User: What is the target?

Expert: It is VgrG of Thioploca ingrica, the tip protein of a type VI secretion system, possibly just one domain of it. The site combines short strands with neighbouring loops.

User: The binder is a nanobody, and both chains are numbered sequentially.

Target: MNAPVFTQDNLLITVHSPLGENQLLFKNLQGEEQLSGLFHFQLELLSESRRIDFNDILGKPLTVQIQFAPEHTRYLHGIVTRFAQADTDSRFTTYYADIRPWLWQLTR

Starting binder: DVQLVESGGGLVQAGGSLRVSCAASGRNSRNRIMGWFRQAPGKEREFVAAINPFDGDTYYADSVKGRFTISRDSAKNTVYLQMNSLKPEDTAVYYCAAARSGSGNVRAFDYNVDYWGQGTQVTVSS

This is the structural model for those sequences.
């Protein structure tokens, strides 16, 4: 029998943020998307910076790039509603970000 | 589950070349970043190289950059590490690794490893 699968299986995910390329590296995503297209995702992210200014990310756009196949990529455009710093090791600091849909589009 | 089988290790003289291979199989084995680690006696396991299976993006440790090349054959679901200009310090057990599902950035590969192969020995004689 068919069951919905709401997992990261068969996908490759990266993020794009105002901090610039390779500043926030995707590690994990949890959450769901409802049939209406509304979502709330919690992202686990890695950064070499342990001193990210939260004003540079909180309330800002964050795009989740999802590759389904070599030539099939989709983008989720969200707004960062929460951002938190967690553990740091010798190479990376872990950050958590909550994102919600971009509900208003200025040009569309 | 993902299964990883390395092959191609052996003994080679310094300055020589060797190619190691890693065949991946199992459910969801084709959609993962894959790469190589190595461990020399008395040292910790270290990252060597990683490749994204969809776009071919690659990332290398500084110690092997310019000498080693990672590549993938999608039809065989096999990842290769071509090792040129080998040095005695390259002597190690080389481990194939596959990232957890969903990880899309090769630069974070070593934080996202989900599966390990059993390793293949590479010995570079001086």
């Amino acid at each position: 029998m068919n069951a919905p699968v709401f997992t990261q299986d068969n996908l490759l995910i990266t993020v794009h943020s105002p901090l610039g390329e390779n500043q926030l590296l995707f590690k994990n995503l949890q959450g769901e998307e409802q049939l209406s297209g509304l979502f709330h995702f919690q992202l686990e992210l890695l950064s070499e910076s342990r001193r990210i200014d939260f004003n540079d990310i909180l309330g800002k756009p964050l795009t989740v790039q999802i590759q389904f196949a070599p030539e099939h990529t989709r983008y989720l455009h969200g707004i960062v509603t929460r951002f938190a710093q967690a553990d740091t090791d010798s190479r990376f600091t872990t950050y958590y970000a909550d994102i919600r849909p971009w509900l208003w589009q200025l040009t569309r | 589950d993902v299964q990883l089988v390395e092959s191609g290790g052996g003994l080679v003289q310094a300055g020589g070349s060797l190619r190691v291979s890693c065949a991946a199989s199992g459910r969801n084995s084709r959609n993962r970043i894959m790469g190589w680690f190595r461990q020399a006696p008395g040292k910790e396991r270290e990252f060597v190289a990683a490749i994204n299976p969809f776009d071919g993006d690659t990332y290398y440790a500084d110690s092997v950059k310019g000498r080693f090349t990672i590549s993938r054959d999608s039809a065989k679901n096999t990842v290769y590490l071509q090792m040129n200009s080998l040095k005695p310090e390259d002597t190690a057990v080389y481990y194939c690794a596959a990232a957890r599902s969903g990880s899309g950035n090769v630069r974070a590969f070593d934080y996202n490893v989900d599966y390990w192969g059993q390793g293949t020995q590479v010995t570079v004689s001086s």

How do they meet?

Expert: The binder's CDR3 pairs backbone to backbone with target L11 and I13, while CDR2 rests against L12 and the Q67 to P70 stretch. None of these binders has been made or assayed; all structures and binding effects are predictions.

User: Binder S103, in CDR3, grazes target L12 and I13. What is the expected effect of S103I?

Expert: It is expected to enhance binding and becomes the running best. I103 lies against target K27, whose long aliphatic stem plausibly suits a nonpolar neighbour.

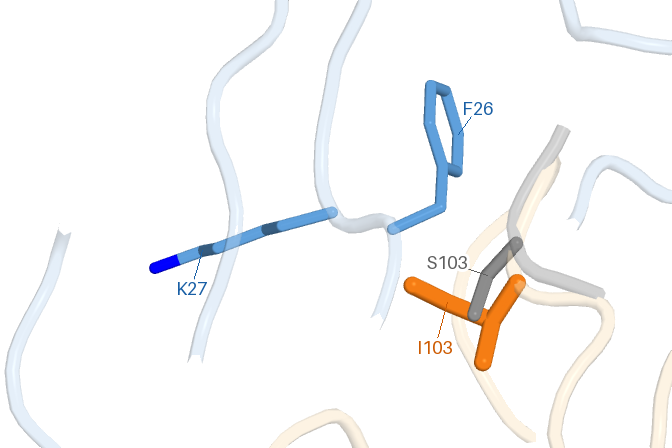
S103I near target F26 and K27, with the old side chain gray, the new one orange and target residues blue. Each close-up shows one of several predicted models, with close polar atoms joined by dashes; the text goes by what most predictions agree on, which may be fewer bonds.

User: In CDR3, G104 makes a backbone hydrogen bond with target I13, and Y111 contacts target L46, D89 and F92. Does G104Y with Y111M hurt?

Expert: Yes, predicted binding falls sharply, and no reliable pose emerges. Tyrosine may crowd the backbone pairing, though either mutation could be responsible.

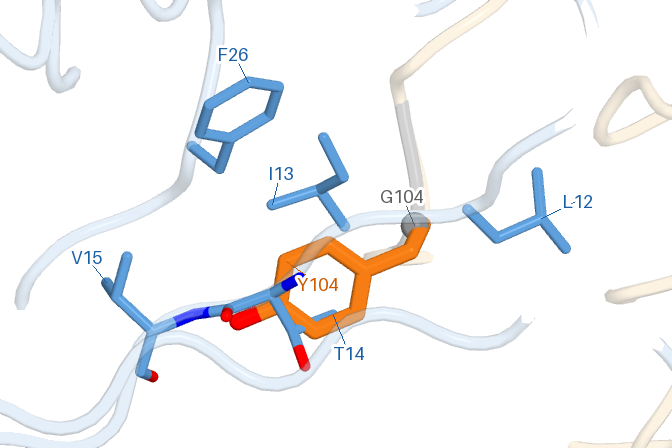
G104Y overlaid on the earlier pose, near target L12, I13 and T14.

User: CDR1's N31 touches target N10, and CDR3's G102 pairs with the backbone of target L11 and I13. Where does N31Y with G102R stand?

Expert: Ahead in the predictions, making it the running best. Y31 still touches N10. R102 keeps the I13 pairing, packs against L11 and I13, and hydrogen-bonds to target N28 and the F6 backbone. Arginine's long stem and polar tip seem to suit this mixed surface, though this mutant cannot apportion credit.

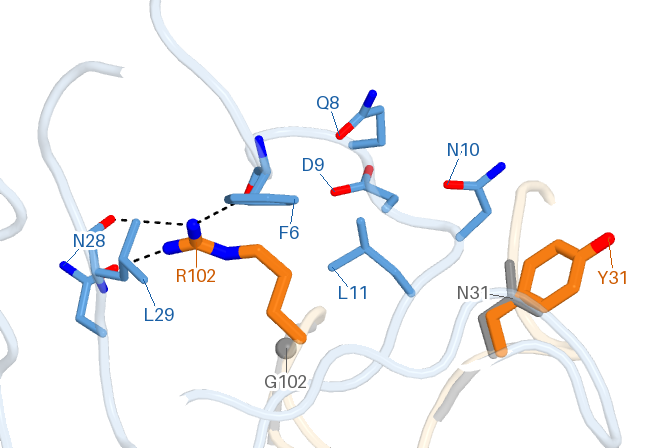
G102R and N31Y near target F6, N10, L11 and N28.

User: Besides those R102 contacts, CDR3's N105 touches target N22 and L25. What is the likely effect of R102G with N105H?

Expert: Likely a loss in binding. H105 meets target T14, V15, L25 and F26, and binder R27 gains a salt bridge to target D9. These apparently fail to compensate for losing the arginine side chain.

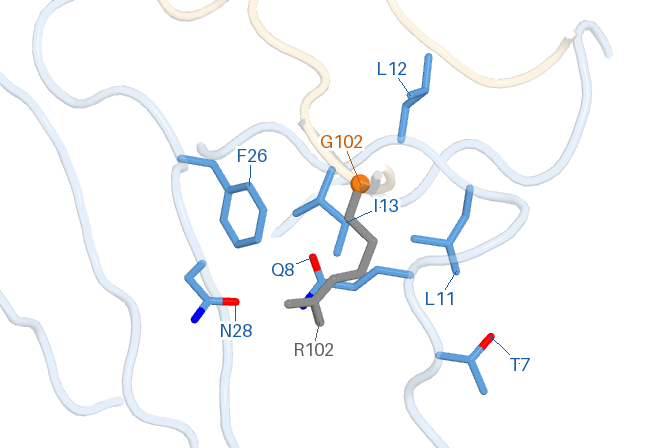
R102G near target L11, I13 and N28.

User: CDR2's Y59 brushes target R91, and CDR3's A108 rests on target L25. What is expected of Y59M with A108S?

Expert: Essentially no effect on predicted binding, so neither is kept. M59 has no lasting contact, while S108 touches L25 and F92, suggesting that another small residue fits here.

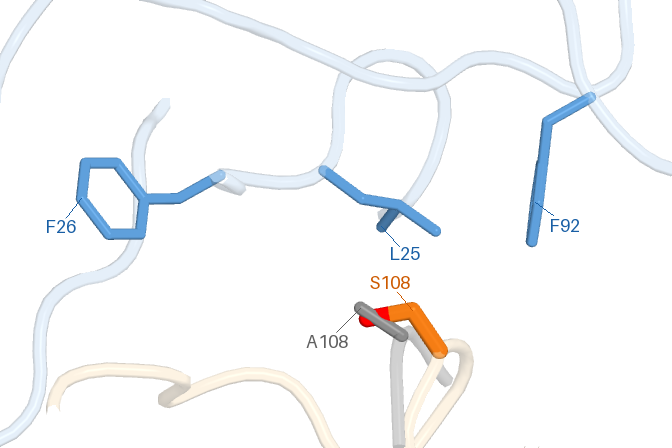
A108S near target L25, F26 and F92.

User: In CDR3, R107 lies against target N22, and D110 forms a salt bridge with target R91. Does R107S with D110E hurt?

Expert: Yes, it hurts predicted binding. S107 hydrogen-bonds to N22, E110 keeps the bridge, and binder N52 gains a hydrogen bond to target Q67. Lost arginine packing or the longer acid could be the cost.

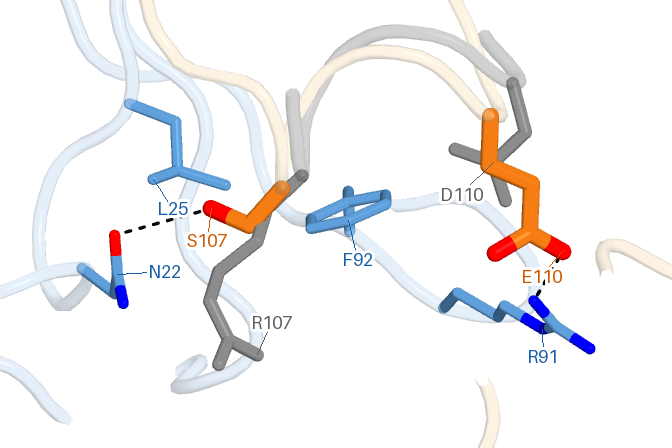
R107S and D110E near target N22, L25 and R91.

User: CDR3's S101 touches and hydrogen-bonds to target D9. Where does S101I stand against the running best?

Expert: Behind it in the modelling. Isoleucine still touches D9 but cannot replace the hydroxyl's hydrogen bond, probably a poor trade beside a carboxylate.

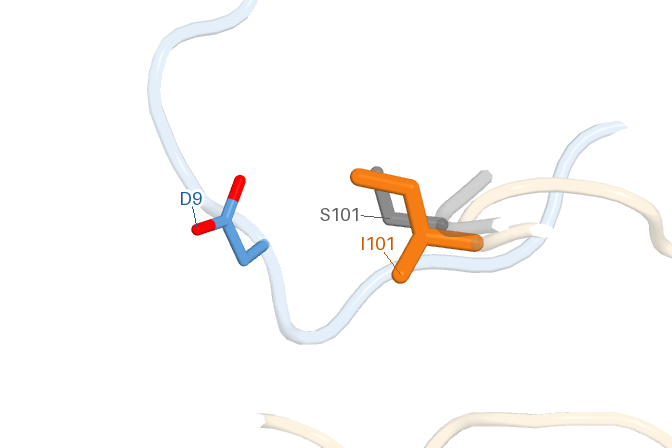
S101I beside target D9.

User: CDR2's D55 hydrogen-bonds to target Q67, and G104 pairs with target I13. What is the likely effect of D55P with G104F?

Expert: Likely a large loss, with no dependable pose. Proline could distort CDR2, and phenylalanine could obstruct the pairing.

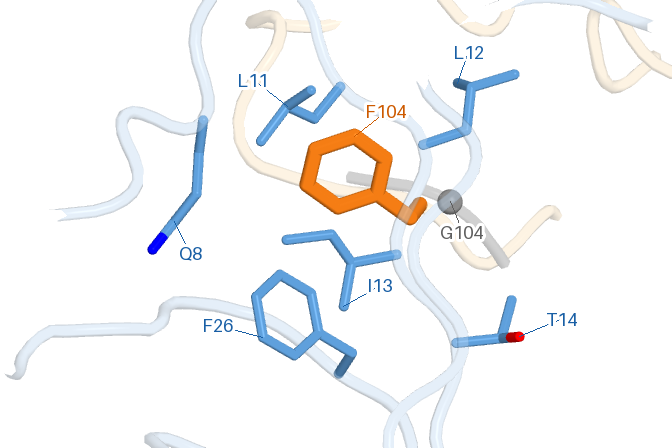
G104F near target L12, I13 and T14.

User: R102 reaches target F6, L11, I13 and N28. What is the expected effect of R102G alone?

Expert: It is expected to diminish binding. Glycine retains only backbone bonds to L11 and I13, and binder S101 stops packing on target D9. This isolates the arginine as a contributor.

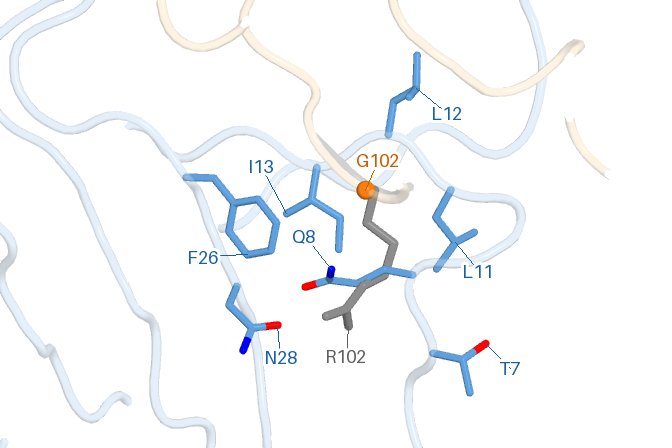
R102G near target L11, I13, F26 and N28.

User: Binder Y59 has only a glancing contact with target R91. Does Y59H hurt?

Expert: Yes, it severely hurts predicted binding, although H59 gains a hydrogen bond to R91. The contacts do not explain this, especially as the mutant containing methionine here holds level.

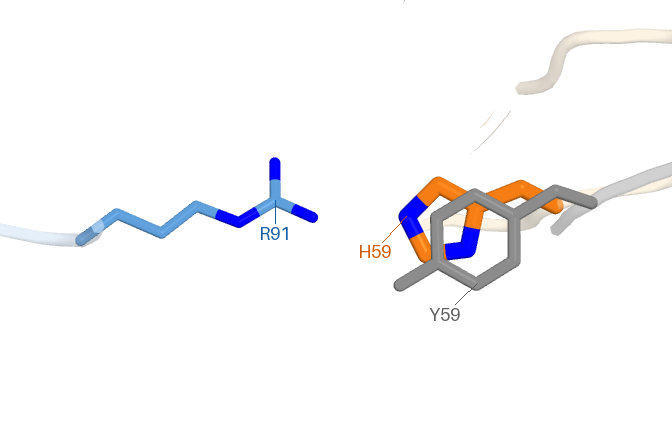
Y59H beside target R91.

User: The binder's own N28, in CDR1, leans on target D9. Where does N28P stand?

Expert: Behind the running best, as computed. P28 has no consistent contact, perhaps because proline restricts the loop's shape.

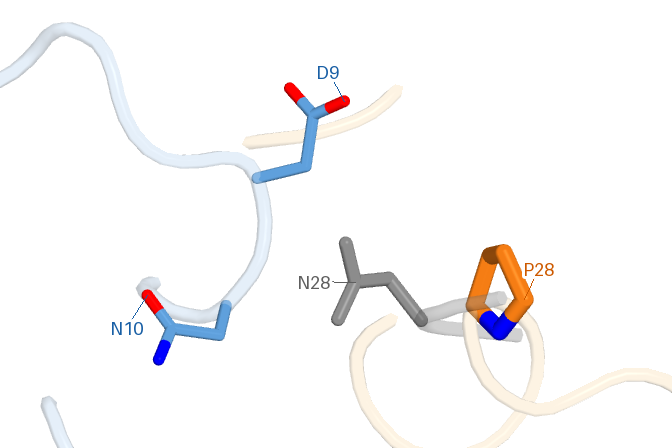
Binder N28P near target D9 and N10.

User: Binder D55 bonds to target Q67, and G104 to target I13. What is the likely effect of D55G with G104R?

Expert: Likely a steep loss, with no trustworthy pose. Crowding at 104 is again plausible, but removing the Q67 bond may also matter.

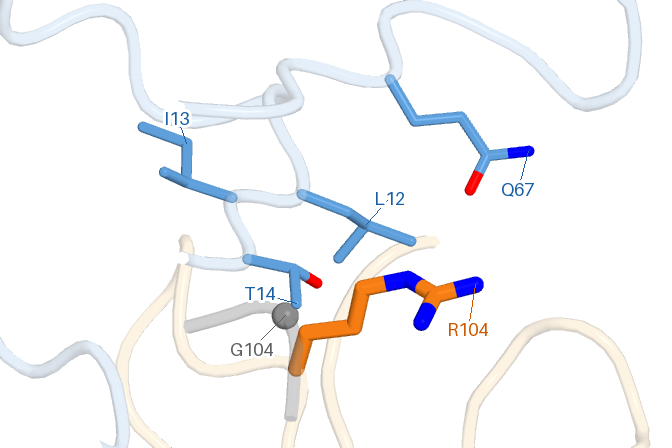
G104R near target L12, I13, T14 and Q67.

User: In CDR3, R100 skims target K27 and N28, and Y111 rests on target D89 and F92. What is expected of R100K with Y111G?

Expert: Enhanced binding is predicted, and this becomes the running best. Neither new residue holds a steady contact, but binder R102 now also packs on target F26. The loop may settle better, though neither mutation can be credited alone.

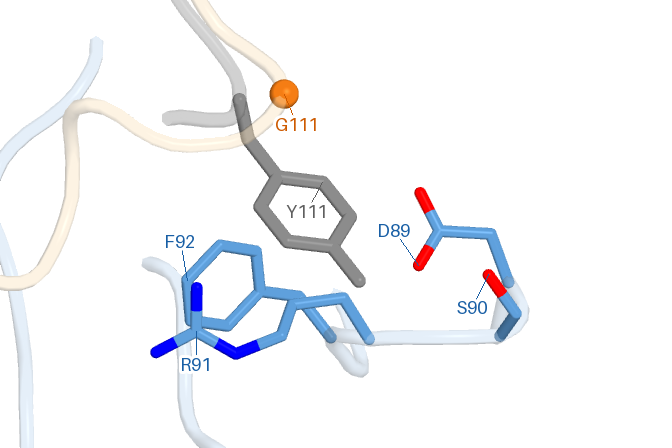
Y111G near target D89, R91 and F92.

User: CDR1's R32 grazes target D9, while R102 spans target F6, T7, L11, I13, F26 and N28. Does R32S with R102G hurt?

Expert: Yes, predicted binding weakens. S32 makes no lasting contact and G102 keeps only backbone bonds. Binder N28 trades target D9 for N10, and binder S101 bonds to target Q8, but the missing R102 side chain probably outweighs these shifts.

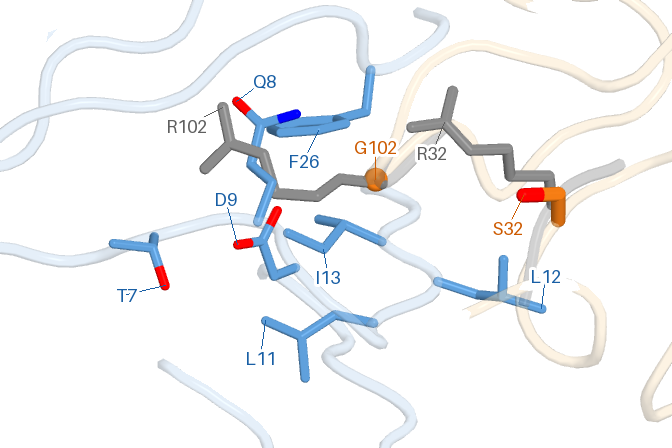
R102G and R32S near target D9, L11, I13 and F26.

User: Binder Y31 lies against target D9 and N10. Where does Y31K stand?

Expert: Level in the predictions, and it is not kept. K31 touches N10 and hydrogen-bonds to the target's F68 backbone, perhaps offsetting lost packing on target T7, D9 and F26.

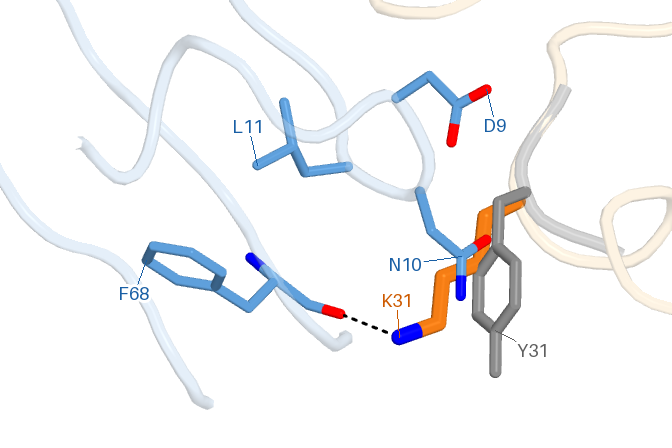
Y31K near target D9, N10 and F68.

User: R102 and G104 both pair with the target's I13 backbone. What is the likely effect of R102P with G104S?

Expert: Likely a major loss, with no convincing pose. Proline lacks both a backbone NH and arginine's reach, so the pair cannot show whether serine alone is tolerated.

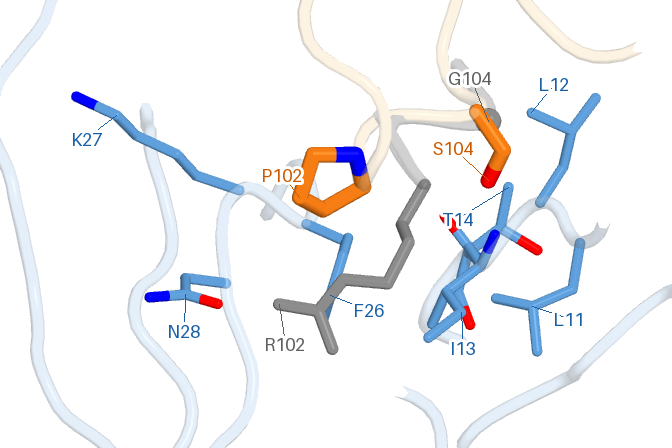
R102P and G104S overlaid on the earlier pose, near target L11, I13 and F26.

User: Binder N105 and R107 both contact target N22 and L25, and R107 makes a backbone hydrogen bond to target R91. What is expected of N105T with R107S?

Expert: Greatly diminished binding is expected. T105 keeps only L25, S107 only bonds to N22, and binder R102 leaves target F26. The shorter side chains may support the loop less well.

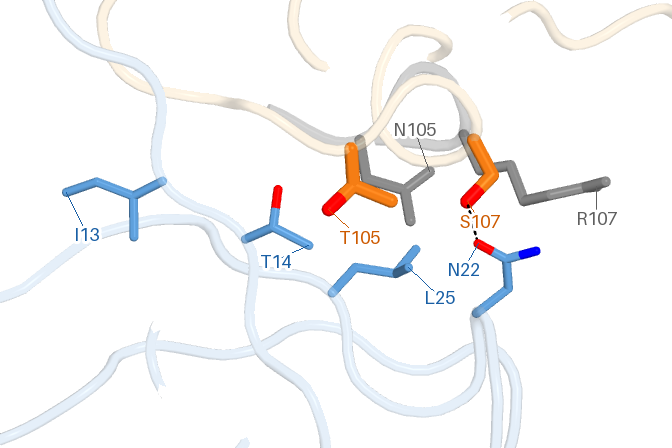
R107S and N105T near target N22 and L25.

User: Binder G104 pairs with target I13, and R107 contacts target N22, L25 and R91. Does G104Y with R107N hurt?

Expert: Yes, predicted binding drops heavily and the pose is unresolved. Every replacement of G104 shares this result, suggesting little room there, though each comes with a second mutation.

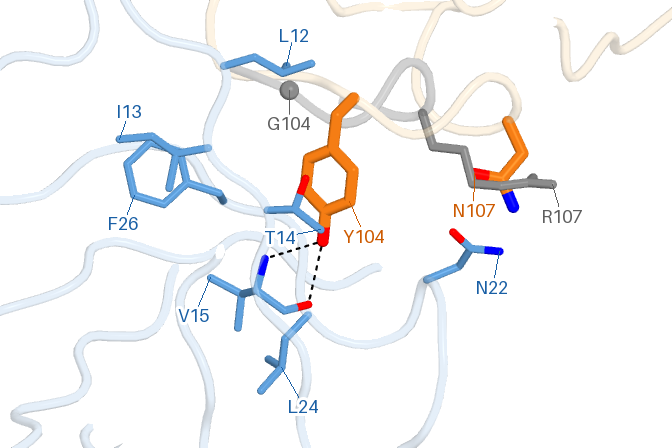
G104Y and R107N overlaid on the earlier pose, near target I13, T14 and N22.

User: Which design is best overall?

Expert: The one carrying N31Y, R100K, G102R, S103I and Y111G, predicted to bind far better than the start, with a confidently modelled interface.

Final binder: DVQLVESGGGLVQAGGSLRVSCAASGRNSRYRIMGWFRQAPGKEREFVAAINPFDGDTYYADSVKGRFTISRDSAKNTVYLQMNSLKPEDTAVYYCAAAKSRIGNVRAFDGNVDYWGQGTQVTVSS

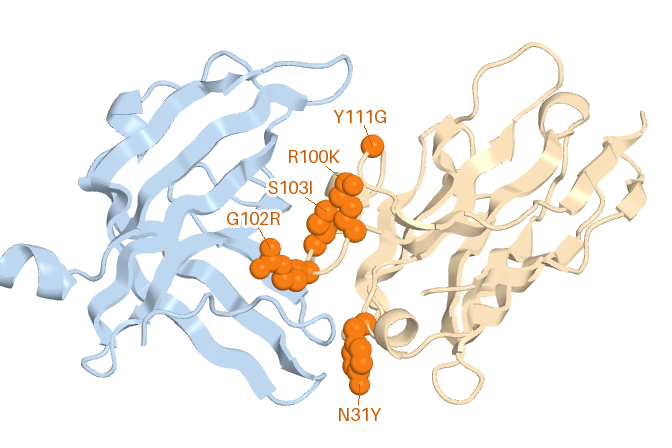
The final complex, with target pale blue, binder pale orange and side chains that differ from the start as orange spheres.

User: What does this target want from a binder?

Expert: The predictions favor a CDR3 that pairs with the target's I13 backbone, with glycine at binder position 104 and arginine at 102 reaching across nonpolar residues to polar partners. Isoleucine is favored over serine at 103, though it makes no steady contact in the final model.

Near target D9 and N10, they favor binder S101 and N28, with tyrosine or lysine at 31. Binder P53 and F54 supply nonpolar packing at target L12, with F54 extending to F68. Binder N105, R107 and a small residue at 108 cover target N22 and L25, while acidic D110 meets target R91.

They disfavor histidine at 59, isoleucine at 101, proline at 28 and glycine at 102. On the evidence of paired mutations, they also argue against enlarging 104 or shortening 107. An added hydrogen bond alone does not guarantee better predicted binding.